# Nanobody mutations against an Aeromonas DUF1413 domain-containing protein

Target, the DUF1413 domain-containing protein from Aeromonas: MNMLNTAQIAQAQQLVDNMAKGTYTVKQIFGTSWANVPKKNLYGKCFKDAVMNGKINNIGFNTIKSNNHNVYDIK

Starting nanobody, numbered sequentially along the chain: QVQLQESGGGLVQAGSSLRLACAATGSSFPLKFMGWYRQAPGKQRGMVAIITSGGVAVYADSVKGRFTISRDNAKNTVYLQMNSLKPEDTATYYCHAEPFYVDDDDDDDYDYWGQGTQVTVSS

Here is the predicted structure of the unmutated complex.
């Protein structure tokens, strides 16, 4: 898997839409739903690709923190 | 294994331009993302610009309109054209690259970082 599929993008968009404005990791965006994500490292990388390529609205890439976690801005 | 080799940093006066380059060796395919981060003393490392293999670029607000990222996929090289440099741009600039990931559970798919190149902008 090198990209999120349509169902995964819809799920991610719904979670983003329900988050308050702020700065978050993908684990924080998913909350308790994160437990159900298979291959979490691979998912996180594909999620970044979707954000970078504009496939998920109201979210942008912020930075990579010193702990190597990707951090996103939700608008 | 991918290695990143940075060049183009230096000491310049405000208003000048610099062009950074970062060549990735050890990959026969274009990298998924290539980009630049910077860290000034006493500050956390922050994103400057990232470009996808398809040419989609994202910039930090502080550099929009002054910096341009580009890449040459055949050479696996990313460039940062930095125009209208300000003292606030003074930092160590780090090249960063992410590969396309293999669809398995292997945790060895790590991001790559350069050693950094110093950019110093005097007033």
């Amino acid at each position: 898997m090198n990209m999120l599929n349509t169902a995964q993008i819809a799920q991610a968009q719904q979670l983003v839409d329900n988050m308050a404005k702020g700065t978050y990791t993908v684990k924080q965006i998913f909350g308790t739903s994160w437990a159900n994500v298979p291959k979490k490292n691979l998912y996180g990388k594909c999620f970044k690709d979707a954000v970078m390529n504009g496939k998920i609205n109201n979210i942008g890439f912020n930075t990579i923190k010193s702990n190597n976690h990707n951090v996103y801005d939700i608008k | 294994q991918v290695q990143l080799q940075e060049s183009g940093g230096g000491l310049v006066q405000a208003g000048s331009s610099l062009r950074l380059a970062c060549a990735a060796t050890g990959s026969s395919f274009p990298l998924k993302f290539m980009g630049w981060y910077r860290q000034a003393p006493g500050k956390q490392r922050g994103m400057v610009a990232i470009i996808t293999s398809g040419g989609v670029a994202v910039y930090a607000d502080s550099v929009k309109g002054r910096f341009t990222i580009s890449r040459d996929n055949a050479k696996n090289t990313v460039y940062l054209q930095m125009n209208s440099l300000k003292p606030e741009d003074t930092a160590t600039y780090y090249c960063h690259a992410e590969p396309f990931y293999v669809d398995d559970d292997d945790d060895d798919d790590y991001d790559y970082w350069g050693q950094g190149t110093q950019v110093t902008v005097s007033s």

All structures and outcomes here were predicted by computation, and none was measured.

## Trial 1: V56F + F100L

In the starting design, which was the first template, CDR2 residue V56 grazed target M52 and N53, and CDR3 residue F100 grazed target N2. The double mutant ranked worse and was dropped. F56 rested against target N53, while L100 found no lasting contact. An aromatic ring may be a poor partner for that polar side chain, but the two mutations were not separated.

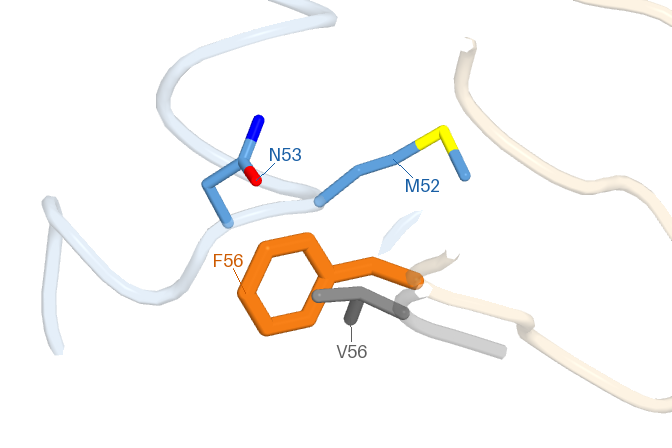
V56F near target M52 and N53, with the old side chain in gray, the new one in orange and target residues in blue. Each close-up shows one of several predicted models, with close polar atoms joined by dashes; the discussion ignores those that don't recur across predictions.

## Trial 2: F100Q + D111N

Both positions lie in CDR3, where F100 brushed target N2 and D111 brushed target I64. Together the mutations were predicted to strengthen binding greatly, and this design became the template. Q100 had no regular partner, but N111 settled against target N68, and framework W113 gained a hydrogen bond to the same residue. A neutral amide may sit more comfortably there than a charge, although neither mutation can be credited alone.

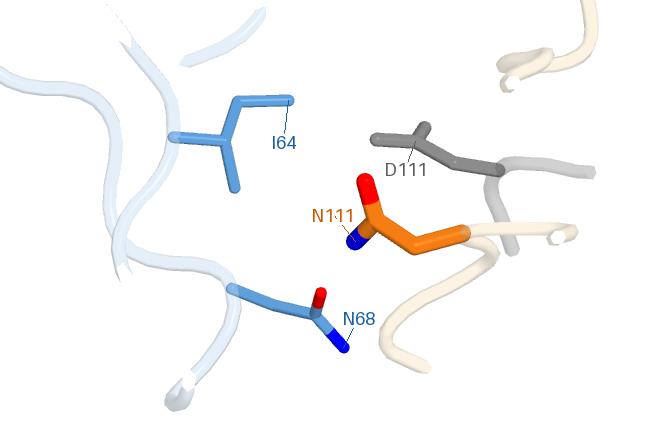
D111N with target I64 and N68.

## Trial 3: Y101N

CDR3 residue Y101 lay against target L42 and K45. Replacing it with asparagine was predicted to be harmless but brought no gain, so the template stayed. N101 only skimmed target N2, which suggests that the ring's contacts had contributed little.

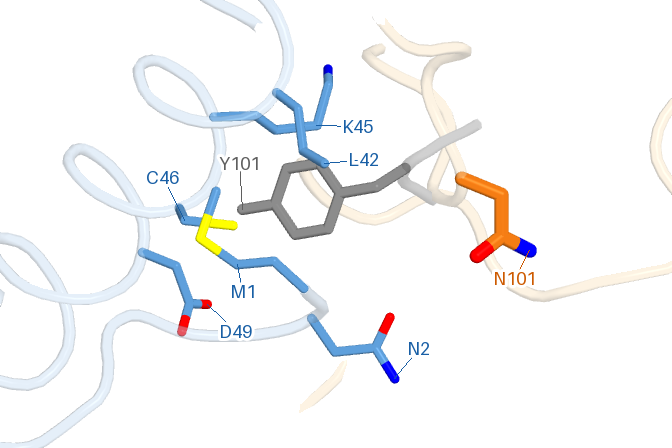
Y101N with target N2, L42, K45 and nearby residues.

## Trial 4: E98G + D109E

In CDR3, E98 formed a salt bridge with target K48, while D109 had no consistent contact. The calculation strongly disfavored the pair, and it was discarded. The variant could not be placed reliably on the target. Losing the salt bridge is a plausible cause, and glycine may also have loosened the loop, but a contribution from D109E cannot be excluded.

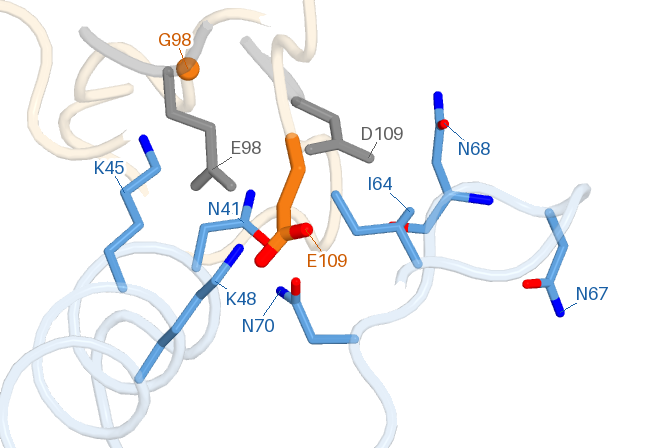
E98G + D109E with target residues including K45, K48, I64 and N68.

## Trial 5: D103H

D103, in CDR3, made no sustained contact with the target. The histidine variant ranked level with the template and was not adopted. H103 also stayed clear of the target, so the charge at this position probably mattered little.

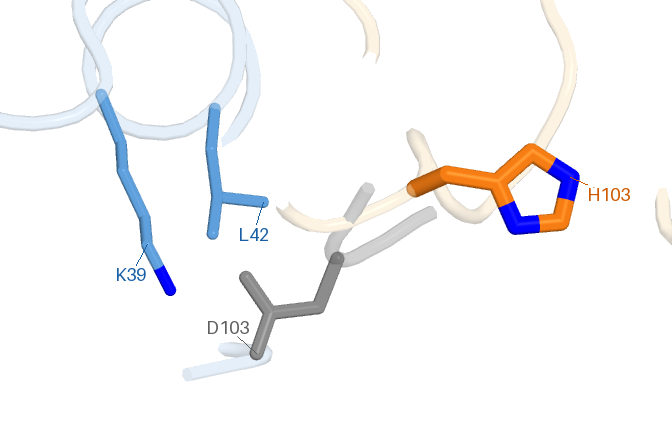
D103H with target K39 and L42.

## Trial 6: F33D

The ring of CDR1 residue F33 sat against target K48, D49 and M52. Aspartate was predicted to weaken binding severely and was rejected. D33 formed a salt bridge with target K48 but also came close to the like charge of target D49, and binder T52 lost its contact with target M52. The new ion pair apparently could not offset that repulsion and the loss of a broad nonpolar surface.

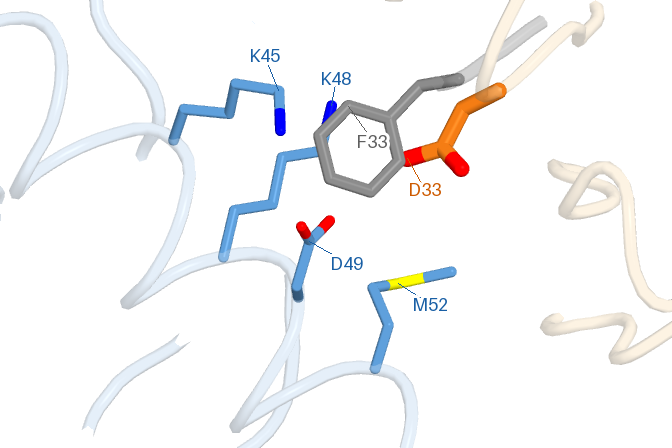
F33D with target K45, K48, D49 and M52.

## Trial 7: V56Y

V56 in CDR2 was only lightly in touch with target M52 and N53. With tyrosine there, the design ranked far worse and was set aside. Y56 leaned on target N53, as F56 had. Both results suggest that this position has little tolerance for a bulky ring, though the contacts do not explain the size of the loss.

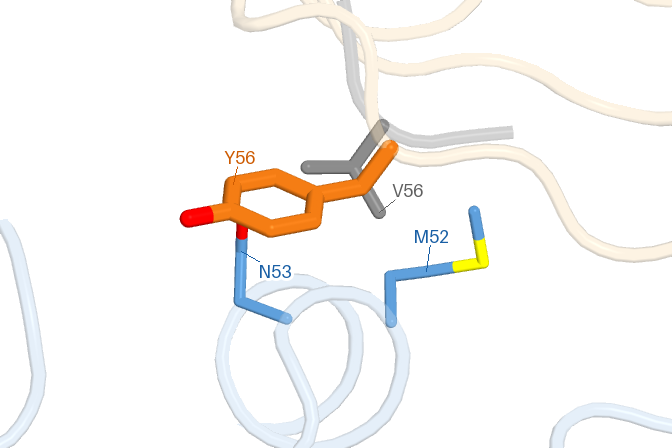
V56Y with target M52 and N53.

## Trial 8: Y101L

This mutation put an aliphatic side chain in place of the Y101 ring, which contacted target L42 and K45. The calculation was indifferent, and the template kept tyrosine. L101 preserved both contacts. Since asparagine had given them up at no clear cost, they seemed to be dispensable.

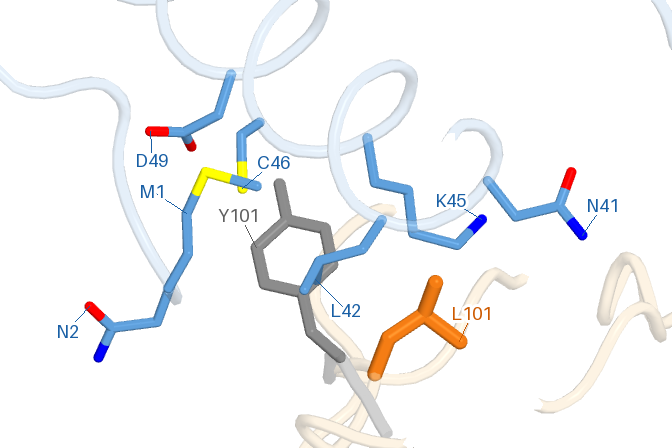
Y101L with target L42, K45 and surrounding residues.

## Trial 9: F33Y + D106G

F33 covered target K48, D49 and M52, while CDR3 residue D106 just reached target N41. The combination was predicted to be harmful and was not kept. Y33 stayed against target K48 and M52 and hydrogen-bonded to D49, while G106 had no stable contact. Binder K32 also ended up near the like charge of target K45. The added hydroxyl may have disturbed the fit of CDR1, but the glycine could share the blame.

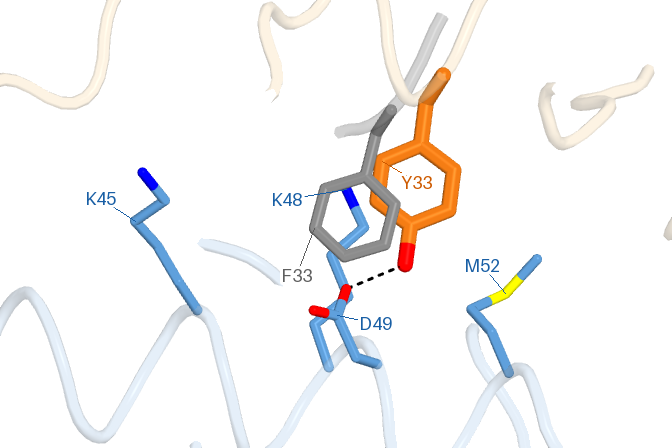
F33Y with target K45, K48, D49 and M52.

## Trial 10: N111Y

N111, introduced in trial 2, rested against target N68. Tyrosine in its place ranked far worse, so asparagine remained. Y111 touched target I64 and N68 and formed a hydrogen bond with N70, so the contacts alone do not account for the result. One possibility is that the ring crowded the patch around target I64, which binder Y37, H96 and W113 already used.

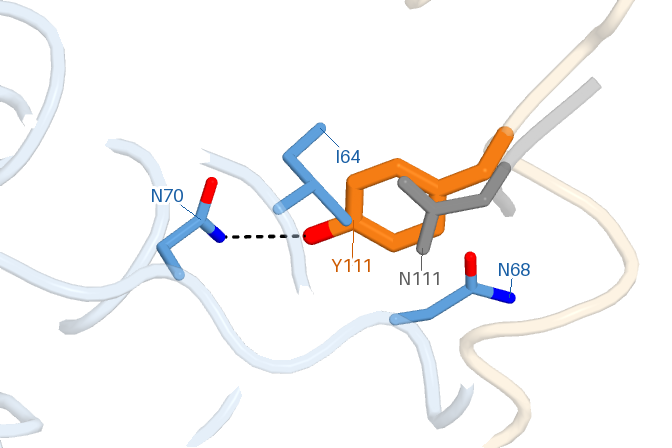
N111Y with target I64, N68 and N70.

## Trial 11: F33E

Glutamate replaced the F33 ring that lay across target K48, D49 and M52. The variant was strongly disfavored by the calculation and was dropped. No trustworthy binding pose emerged, so its contacts were unknown. As with aspartate, the likely problems were a missing aromatic surface and a negative charge near target D49.

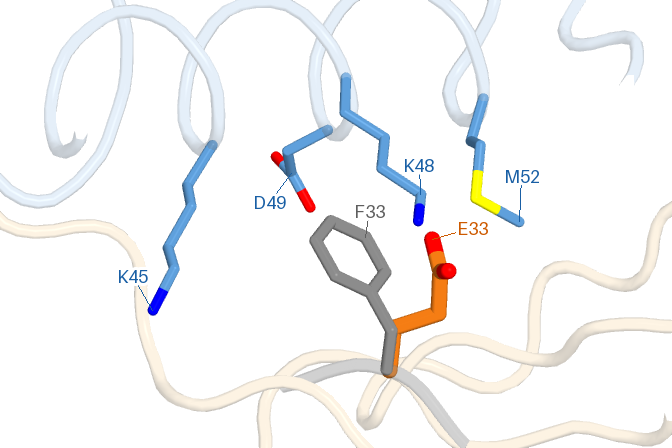
F33E, with the variant laid onto the earlier design's pose, beside target K45, K48, D49 and M52.

## Trial 12: E98L

E98, the salt-bridge partner of target K48, was changed to leucine, this time with no accompanying mutation. Binding was predicted to weaken sharply, and the template was retained. The model again failed to settle on a convincing complex. Leucine supplies bulk but no charge, so this trial and trial 4 both pointed to the carboxylate as an anchor.

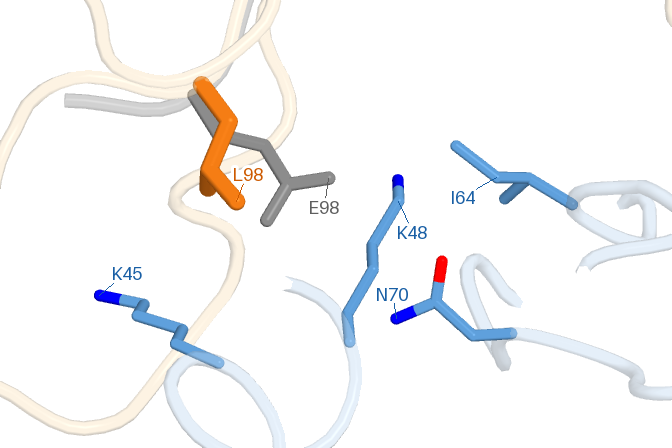
E98L with target K45, K48, I64 and N70.

## Trial 13: F33W

Here a larger aromatic replaced F33 over target K48, D49 and M52. The design ranked worse and was not carried forward, although it fell less than the acidic variants. W33 kept those contacts and also reached target K45. The site appeared to want a ring of about phenylalanine's size, with the indole perhaps too large to sit as well.

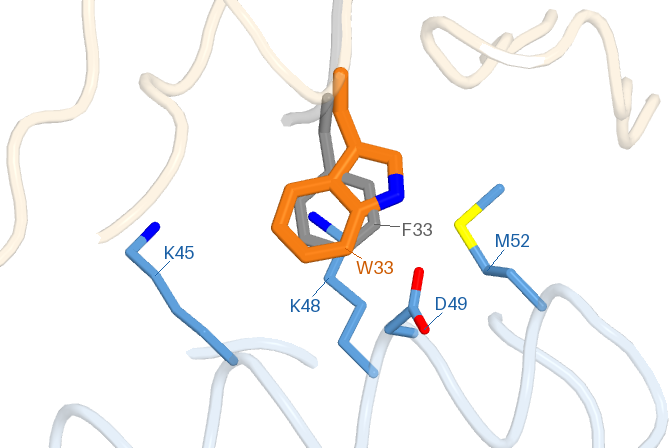
F33W with target K45, K48, D49 and M52.

## Trial 14: Y101R

Arginine brought a positive charge to the position where Y101 met target L42 and K45. Predicted binding was essentially unchanged, and the template stayed. R101 only grazed target K45. Elsewhere in CDR3, D104 gained packing and a hydrogen bond with target N41, and D109 hydrogen-bonded to target N68, without a net benefit. Position 101 thus seemed tolerant of very different side chains.

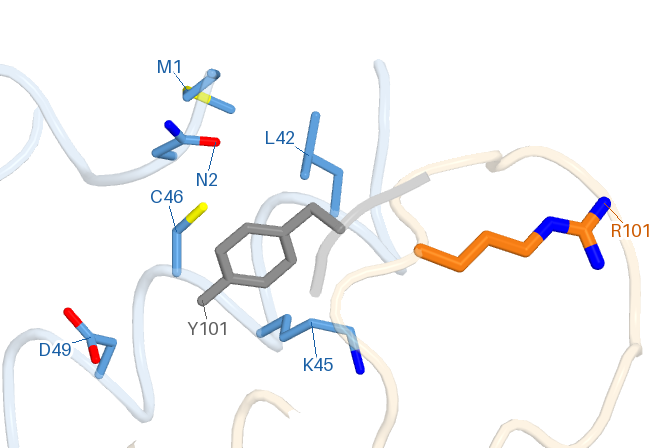
Y101R with target L42, K45 and their neighbors.

## Trial 15: Y110Q

CDR3 residue Y110 made only glancing contact with target K45. Glutamine was predicted to be helpful, and the variant became the new template. Q110 lay against target N41 and hydrogen-bonded to it, and binder V102 moved into contact with N41 too. Trading a little-used ring for a flexible amide probably let the loop settle against this polar part of the helix.

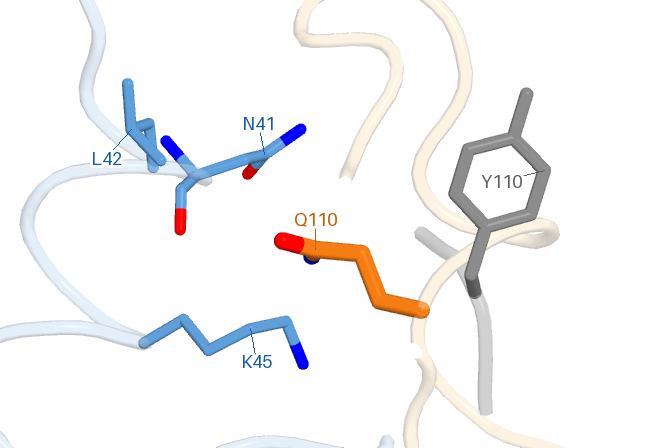
Y110Q with target N41, L42 and K45.

## Trial 16: D104H

In the new template, CDR3 residue D104 contacted target K39 and N41 and hydrogen-bonded to the backbone of K40, N41 and L42. Histidine was predicted to weaken binding and was rejected. H104 merely brushed target K39. Binder V102 lost target N41 and L42, and Q110 lost its packing against N41, although Y101 gained contact with target K45. Aspartate is well suited to capping the free backbone NH groups at the start of a helix, and such a cap probably held this stretch of the loop in place.

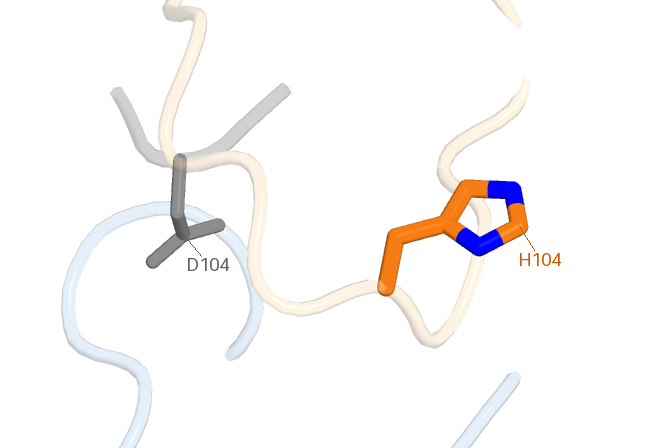
D104H, with the old binder laid onto the new pose and no target residue close enough to be drawn.

## Trial 17: T52N

Binder T52, in CDR2, rested against target M52. The calculation favored asparagine, and this design took over as the template. Binder N52 kept the methionine contact and added hydrogen bonds to target D49 and N53, while F33 gained contact with target K45. The amide can both donate and accept hydrogen bonds, and it probably reached polar partners that threonine was too short to use.

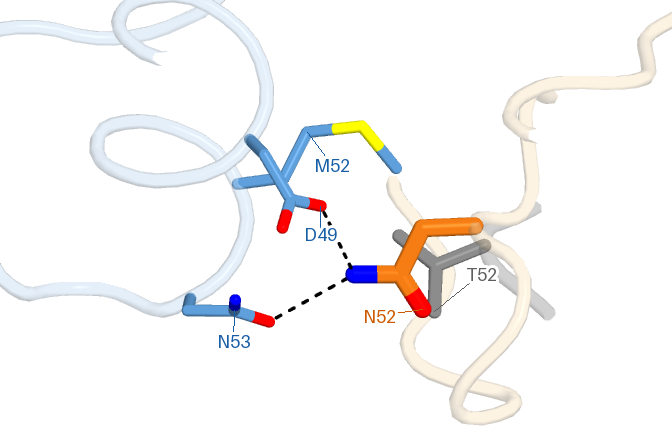
T52N with target D49, M52 and N53.

## Trial 18: K32W

CDR1 residue K32 lay against target K45 and D49 and formed a salt bridge with D49. Tryptophan ranked about the same, so the template kept lysine. W32 spread over target N2, K45, C46 and D49 and hydrogen-bonded to D49, but the backbone hydrogen bond from binder P99 to target K45 disappeared. The wider contact may have roughly balanced the loss of that bond and the salt bridge.

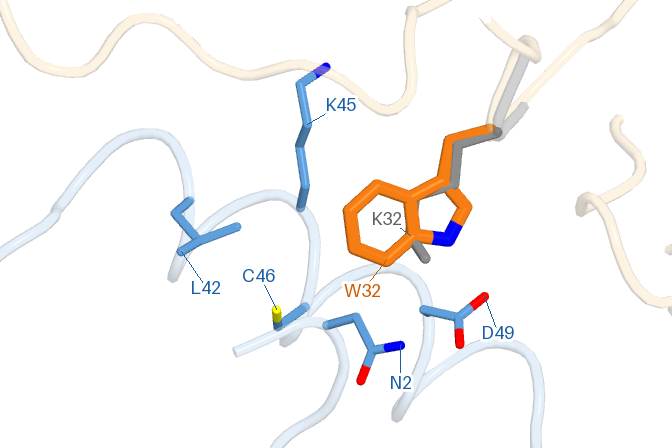
K32W with target N2, L42, K45, C46 and D49.

## Trial 19: I51R + N111S

I51 in CDR2 only skimmed target M52, while N111 sat against target N68. This pair was predicted to be harmful and was discarded. R51 remained marginal to the interface, S111 hardly reached target N68, and binder P99 lost its backbone hydrogen bond to target K45. Serine may be too short here, or arginine may have disturbed CDR2; the trial could not distinguish the two.

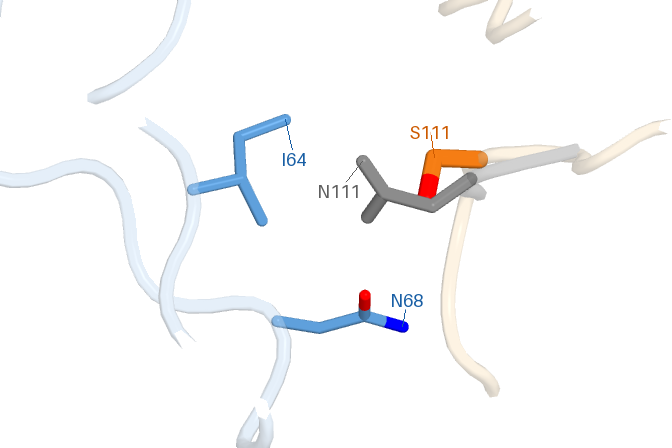
N111S with target I64 and N68.

## Final design

The best design carried T52N + F100Q + Y110Q + D111N. It ranked far better than the start, and its interface was predicted with confidence.

Final sequence: QVQLQESGGGLVQAGSSLRLACAATGSSFPLKFMGWYRQAPGKQRGMVAIINSGGVAVYADSVKGRFTISRDNAKNTVYLQMNSLKPEDTATYYCHAEPQYVDDDDDDDQNYWGQGTQVTVSS

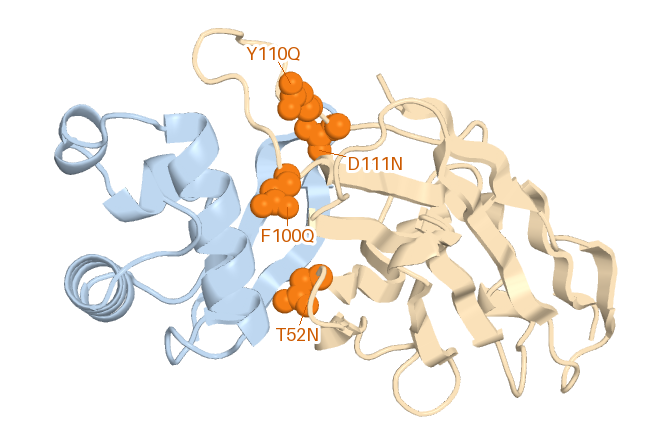
The whole final complex, with the target in pale blue, the binder in pale orange and the side chains that differ from the start as orange spheres.

## What the predictions favor

The predictions favored a binder that meets the target's K40–N53 helix with a mix of charged, aromatic and amide side chains. Binder E98 paired with target K45 and K48, and F33 lay across target K45, K48, D49 and M52. No replacement tried at either position matched the original. Binder D104 appeared to cap the start of the helix, while N52 hydrogen-bonded to target D49 and N53.

On the neighboring strands, binder Y37, M47, I50, H96 and W113 covered target F61, T63 and I64, and R45 hydrogen-bonded to the backbone of target K65. These positions were not varied, so their importance is inferred from contacts alone.

At the edges, the calculation preferred neutral amides. Binder N111 beside target N68 arrived together with Q100 and was never isolated from it. Q110 helped on its own, although its contact with target N41 was not a steady feature of the final model. Binder positions 32, 101 and 103 tolerated the substitutions tried.

The predictions argue against acidic or larger residues at binder position 33, removing the carboxylate at 98 or 104, and bulky aromatics at 56 or 111. Added contacts did not reliably improve predicted binding, and the clearest single gains came from placing an amide within reach of polar target residues.